# Mutating a minibinder against a Ralstonia DUF4304 protein

A loop phenylalanine marked the binding site on the target, a DUF4304 domain-containing protein from Ralstonia. The site also included polar strand residues and several arginines. All structures and binding effects described here were predicted by computation, and none was measured.

Target sequence: MLPVEAQFAPGLKALGFKKNASTWTRETSDAFQVVNLQKSAFGEQVYVNVAVYLKALGDETSPPEHRCHIRARLERIAPESVSEEIRSLNASLPMPALLLSALLDRAVAWLERVSSRPGLDSFVESAMAKLCFVHVKVRAHLTTFTPEG

Starting binder sequence: MKEVFIVNLLVKGYPNPIETRIYLEKDEEEGDINVVFIAEINGEKLTSKVPLSEYMKFNEDEYKDLFKHIDKYYNDFESMALEEVKKLAKKQ

This is the structural model for those sequences.
Amino acid sequence: MLPVEAQFAPGLKALGFKKNASTWTRETSDAFQVVNLQKSAFGEQVYVNVAVYLKALGDETSPPEHRCHIRARLERIAPESVSEEIRSLNASLPMPALLLSALLDRAVAWLERVSSRPGLDSFVESAMAKLCFVHVKVRAHLTTFTPEG
Amino acid sequence: MKEVFIVNLLVKGYPNPIETRIYLEKDEEEGDINVVFIAEINGEKLTSKVPLSEYMKFNEDEYKDLFKHIDKYYNDFESMALEEVKKLAKKQ
């Protein structure tokens, strides 16, 4: 278990996430909310990913992070003051405790935002969405299933 | 060339994200795979092409996995793009 993995586990468990390997998943009525720790393919860097799989767009029941429809690295939704620290995480070192608390709150807020229809509608038009991966099906879905009226 | 990702990169000294298109290109003569980054910097398209092996020392099976499941590597390609675009930005 990575040091940062052990740090994330208690907070995510308390929030109702279920852990499988380096991935935590929480199910809502419309989505799977995913937090994932990913080692770089060419270095020691560890990515902290937050992602949402929209049930309307697929039939996965345990979606991996990379098959989620909205995916972000945590530094893109964190305060600019800590973005470099998040980008510098690696497999060998724990995250500073102050950073951990703030990041869990931000991750959960983001996951809840993009898991709700009103939040997702506002998100896809935001500057933040340009710094995230948004699957093409997401925008198509929002247009097709826009509430009438 | 096959476009695999479009990323928006935050680079120090640039107030707006730099849009970078990422392509894979097979070198038919050497059998190598090149990754090509085309970045829009100050209204100008700048290109960097490097062997994928410069970043990823993969065997044949690992490359097959990469091409089959390219979305697993989105973050790695973004990291490569940032490194290459930083180099291109210094030439500006």

The 92-residue binder met the target mainly through its second helix, with further contacts from its first strand and loops. Each trial mutated the best binder so far, called the template, and was compared with it.

## 1. Glu78Ile

After Glu78Ile, the binder was predicted to hold the target more tightly than the starting design. This second-helix position traded salt bridges with target Arg73 and Arg76 for packing against them, suggesting that their aliphatic stems suited a hydrophobic neighbour. Among other changes, binder Asn8 gained a backbone hydrogen bond to target Arg76, while binder Asp76 and Ser79 lost bonds to target Ser40 and Tyr47, respectively. The variant became the template.

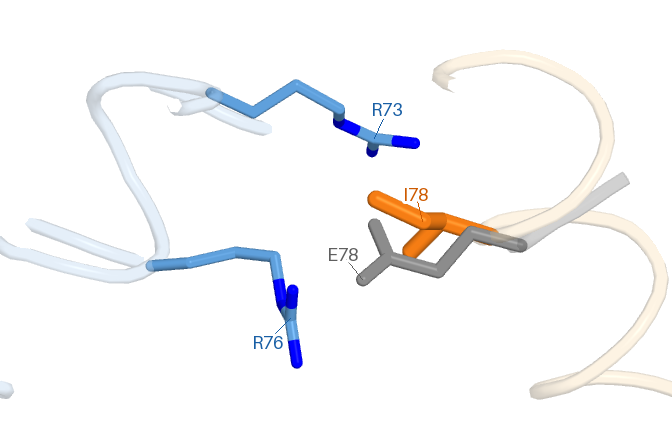
Glu78Ile beside target Arg73 and Arg76, with the old side chain gray, the new one orange and target residues blue. Only one of the repeated predictions is pictured each time, with dashes for its possible hydrogen bonds; the description keeps to bonds found in a majority of the models.

## 2. Lys72Asp

The Lys72Asp variant was computed to be a far weaker binder than the template. The helix lysine had rested against target His66 and hydrogen-bonded through its backbone to target Gln38. The short, negative aspartate may have lost that packing, but no reliable complex emerged to confirm this.

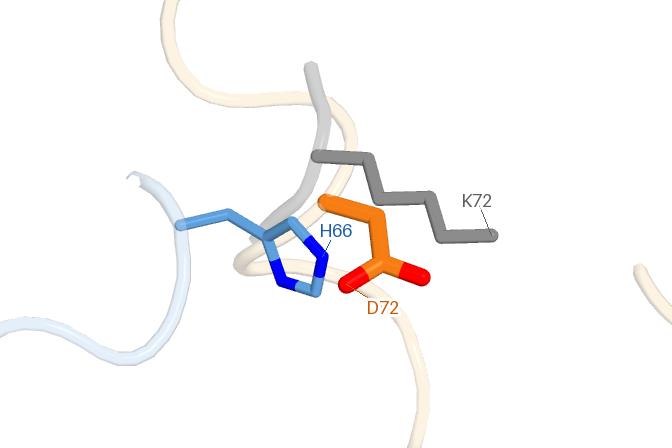
Lys72Asp beside target His66.

## 3. Tyr74Arg

Tyr74Arg was likely a large setback. The helix tyrosine had packed against target Arg71 and Phe133 and hydrogen-bonded to the latter's backbone. The variant could not be placed confidently, perhaps because it replaced a ring with positive charge near the target's arginines.

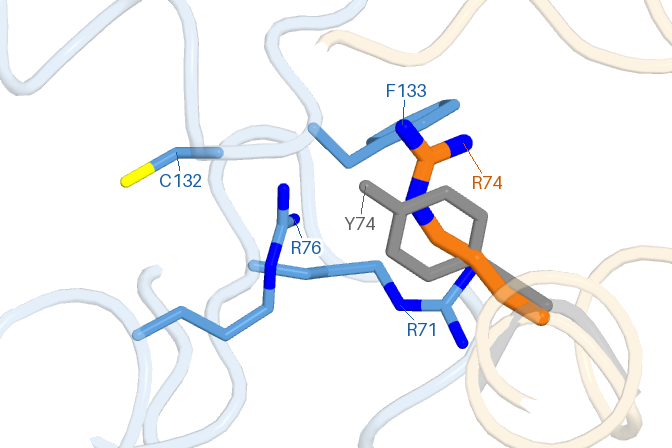
Tyr74Arg overlaid on the template pose, with target Arg71, Arg76 and Phe133.

## 4. Ile78Trp

After Ile78Trp, the modelled grip on the target was far looser than the template's. Tryptophan still lay against target Arg73 and Arg76, but binder Asn8 lost its bond to target Arg76, and binder Asp76 its packing against target Tyr47. The bulky ring may have displaced these contacts.

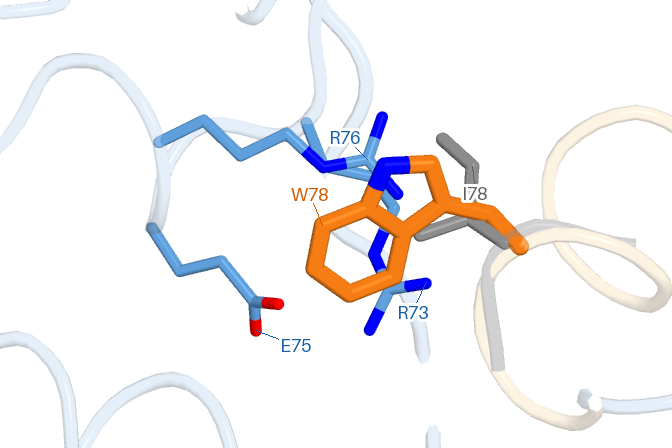
Ile78Trp with target Arg73, Glu75 and Arg76.

## 5. Lys72Ile + Asp76Ile

Built from the template, Lys72Ile + Asp76Ile was predicted to be much the weaker binder. Its bound position was uncertain. In the helix, binder Asp76 had hydrogen-bonded to target Tyr47 and the backbone of target Ala41, which an isoleucine side chain cannot do. The loss of binder Lys72 could also have been responsible.

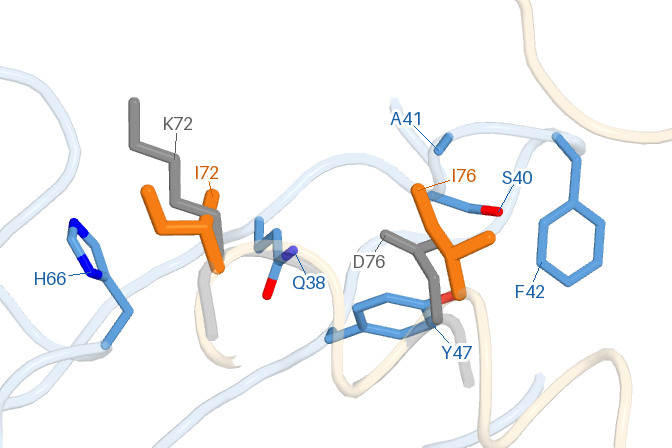
Lys72Ile + Asp76Ile overlaid on the template pose, with target Ala41, Tyr47 and His66.

## 6. Asn8Tyr

Asn8Tyr was likely a wash and was not kept. This strand position lost its hydrogen bond to the backbone of target Lys130, but retained packing there and its own backbone bond to target Arg76. The asparagine amide therefore seemed dispensable.

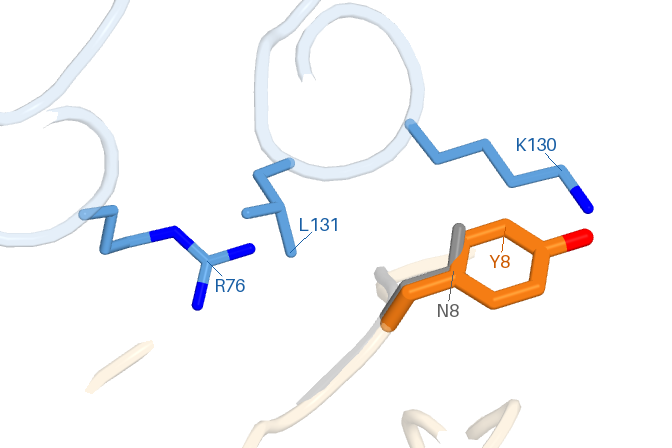
Asn8Tyr with target Arg76, Lys130 and Leu131.

## 7. Ser79Asn

After Ser79Asn, the binder was expected to hold on far more loosely than the template. This helix position kept its contacts with target Phe42 and Arg73 and added hydrogen bonds to target Gln45 and Tyr47. However, binder Ile78 no longer packed against target Arg73, a loss that may have outweighed the added bonds.

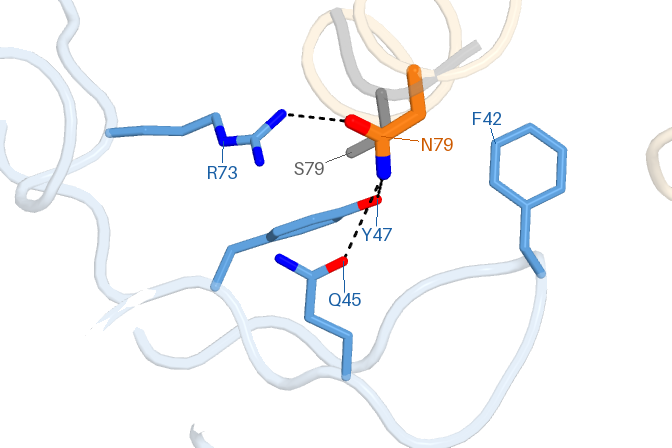
Ser79Asn with target Phe42, Gln45, Tyr47 and Arg73.

## 8. Asp71Ile

The Asp71Ile variant was a far weaker predicted binder than the template and found no dependable orientation. The helix aspartate had bonded to target Arg71 only through its backbone, so its contacts did not explain the loss. Its charge may have complemented that arginine.

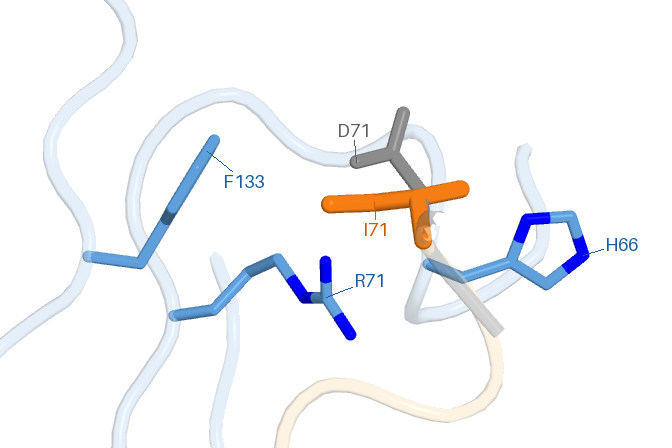
Asp71Ile overlaid on the template pose, with target His66, Arg71 and Phe133.

## 9. Tyr74Pro

Tyr74Pro was likely a severe setback, with no credible complex predicted. Proline removed the aromatic ring that had met target Arg71 and Phe133. Lacking a backbone amide hydrogen, it may also have distorted the helix.

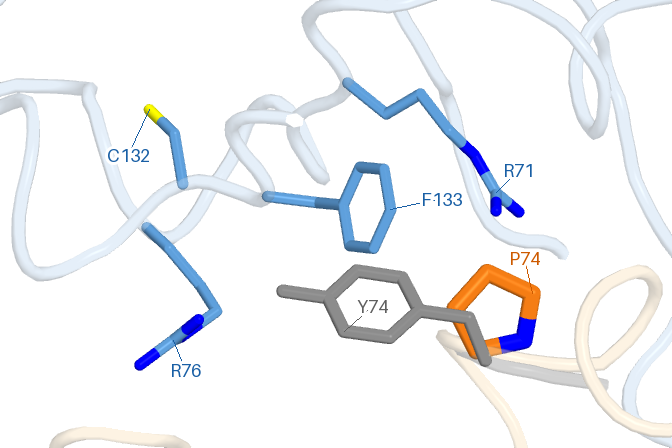
Tyr74Pro overlaid on the template pose, with target Arg71, Cys132 and Phe133.

## 10. Tyr74Leu + Asn75Tyr

After Tyr74Leu + Asn75Tyr, predicted binding was far looser than the template's, and its geometry was unresolved. Binder Asn75 had reached from the helix to hydrogen-bond with Gln38 and Asn49 on the target's strands. Tyrosine was plausibly too large there, although its effect could not be separated from losing the neighbouring ring.

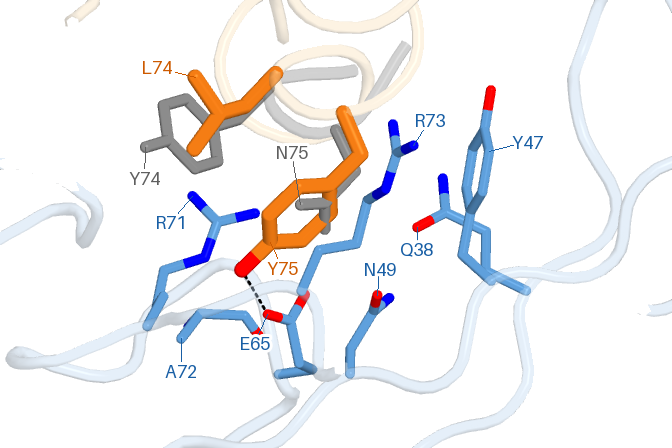
Tyr74Leu + Asn75Tyr with target Gln38, Asn49, Arg71 and Arg73.

## 11. Asp71Glu + Asp76Glu

The Asp71Glu + Asp76Glu variant was computed to bind far more weakly than the template, without a trustworthy pose. Both mutations kept the charge and added a methylene group. Side-chain length thus appeared to matter at one or both positions, possibly for the bonds from binder Asp76 to target Ala41 and Tyr47.

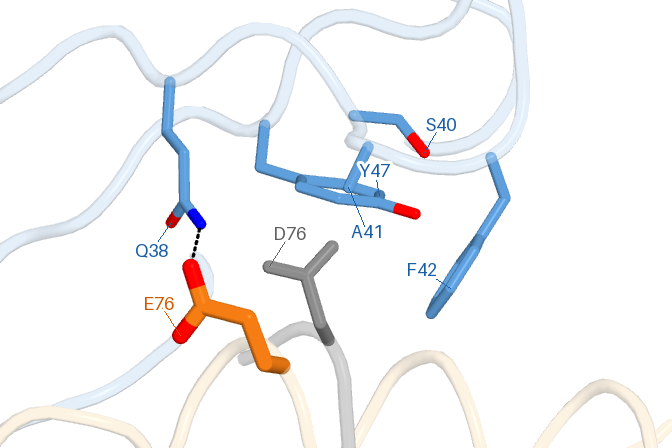
Asp76Glu with target Ser40, Ala41, Phe42 and Tyr47.

## 12. Asn75Trp

Asn75Trp was likely a major setback. Hydrogen bonds to target Gln38 and Asn49 gave way to bonding with target Glu65, the binder shifted, and its Lys72 also lost hold of target Gln38. The polar recess apparently could not accommodate an indole ring.

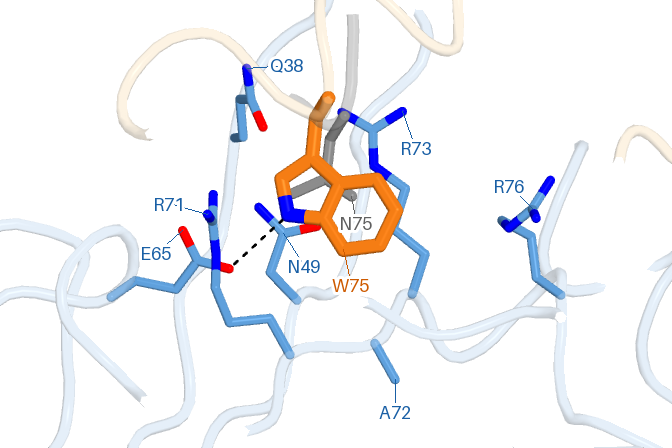
Asn75Trp with target Gln38, Asn49, Glu65 and Arg73.

## 13. Tyr74Trp

After Tyr74Trp, the binder was modelled as holding on far less tightly than the template. Packing extended to target Ala72 and Cys132, but the bond to the backbone of target Phe133 disappeared, and binder Ile78 parted from target Arg73. Aromatic character alone seemed insufficient.

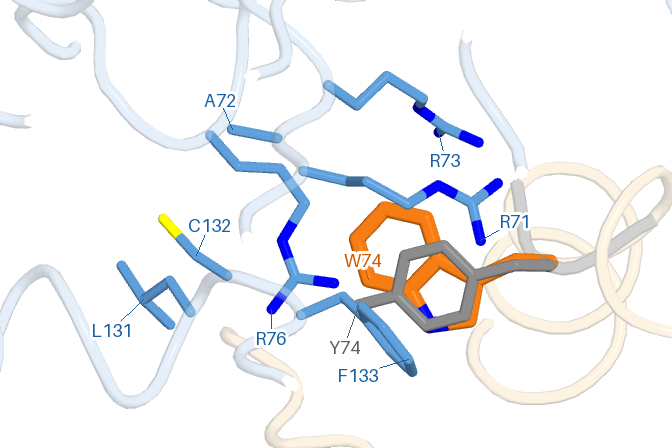
Tyr74Trp with target Arg71, Ala72, Cys132 and Phe133.

## 14. Leu10Ile

The Leu10Ile variant was predicted to be neither stronger nor weaker than the template and was not kept. Either isomer rested against target Leu131, suggesting that this binder loop position was indifferent to where the side chain branched.

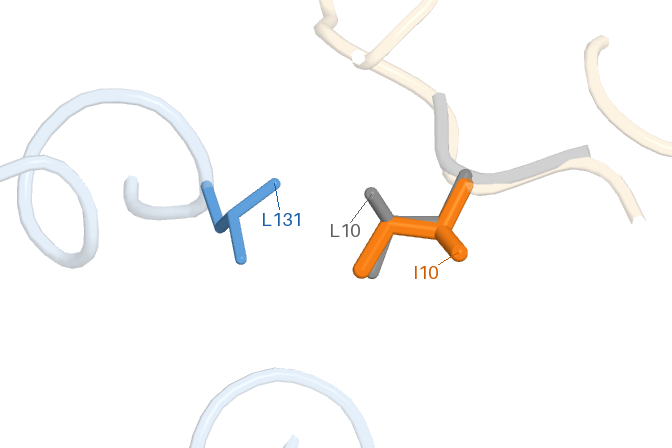
Leu10Ile beside target Leu131.

## 15. Tyr55Lys + Met56Ile

Tyr55Lys + Met56Ile was likely an improvement. These loop positions still packed against target Phe42 and Ala41, respectively. Binder Lys57 gained a backbone-to-backbone hydrogen bond with target Ala41, and binder Asp76 gained bonds to target Ser40 and the backbone of target Phe42. The opposing loops may have fitted together better, though neither mutation could be credited alone. The variant became the template.

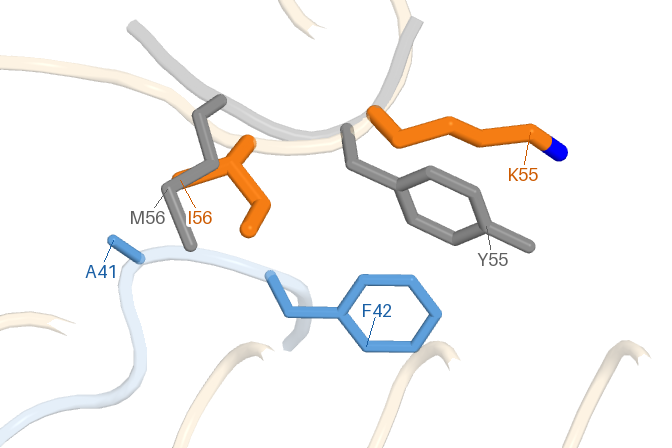
Tyr55Lys + Met56Ile with target Ala41 and Phe42.

## 16. Asp76Asn + Ser79Phe

After Asp76Asn + Ser79Phe, the computed hold was far looser than the new template's, and no convincing complex formed. A neutral amide may have served the target's Ser40 to Phe42 loop less well than a carboxylate. Phenylalanine also lacked the hydroxyl that had bonded to target Tyr47 and Arg73, so either mutation could have contributed.

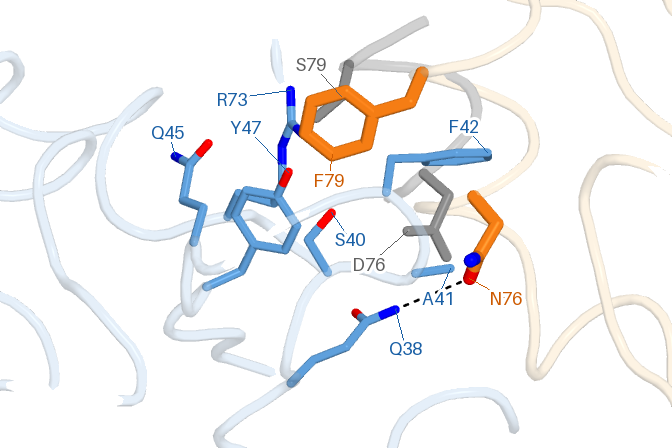
Asp76Asn + Ser79Phe with target Ser40, Phe42, Tyr47 and Arg73.

## 17. Lys68Glu

Built from the template, Lys68Glu was expected to bind about equally well and was not kept. Neither residue at this helix position touched the target consistently, which probably explained why charge reversal mattered little.

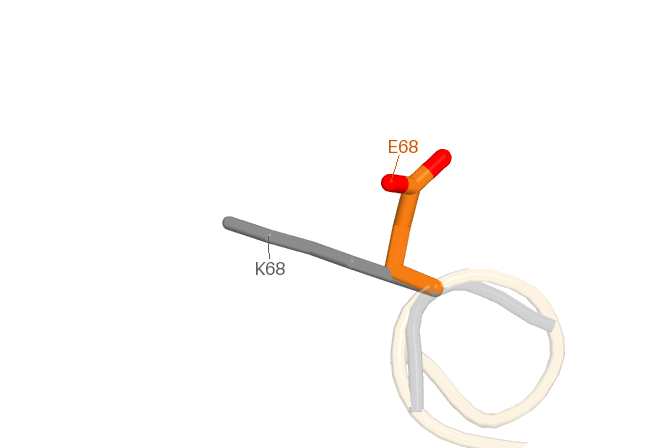
Lys68Glu, with no target residue near enough to draw.

## 18. Phe67Tyr + Asp71Gln

Phe67Tyr + Asp71Gln was likely a large setback. Binder helix position 67 made no lasting contact before or after, while the glutamine added a hydrogen bond to target Arg71 and packing against target Phe133. Binder Ile56 and Lys57, however, lost their contacts with target Ala41, suggesting that local gains came at the loop's expense.

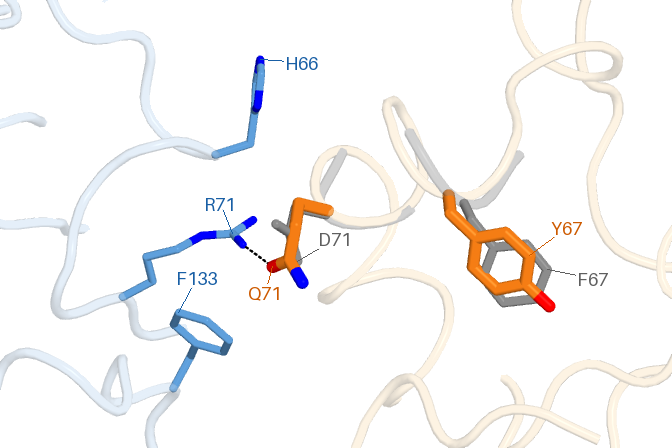
Phe67Tyr + Asp71Gln with target His66, Arg71 and Phe133.

## Final design and target preferences

The best design carried Glu78Ile + Tyr55Lys + Met56Ile. It was predicted to bind far better than the starting design, with a confidently modelled interface.

Final binder sequence: MKEVFIVNLLVKGYPNPIETRIYLEKDEEEGDINVVFIAEINGEKLTSKVPLSEKIKFNEDEYKDLFKHIDKYYNDFISMALEEVKKLAKKQ

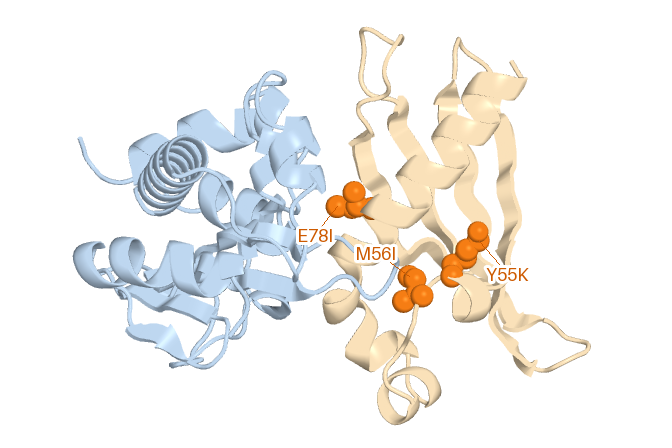
The final complex, with the target pale blue, the binder pale orange and the mutated side chains as orange spheres.

The predictions favored a closely fitted helix. Binder Tyr74 supplied a ring against target Arg71 and Phe133, and binder Asn75 a small amide for target Gln38 and Asn49. Binder Asp76 offered a short carboxylate to target Tyr47 and the Ser40 to Phe42 loop, although it was never mutated alone. Around this core, the preferred binder residues were aspartate at 71, lysine at 72, a small serine at 79 and a medium-sized hydrophobe, isoleucine, at 78 against the target's arginines. Binder Lys55 and Ile56 together suited the target's Ala41 and Phe42, while binder positions 8, 10 and 68 tolerated the mutations tried.

The predictions argued against replacing binder Tyr74, enlarging positions 75, 78 or 79, reversing the charge at 72, or lengthening both aspartates. They also disfavored adding local contacts at the cost of existing ones elsewhere in the interface.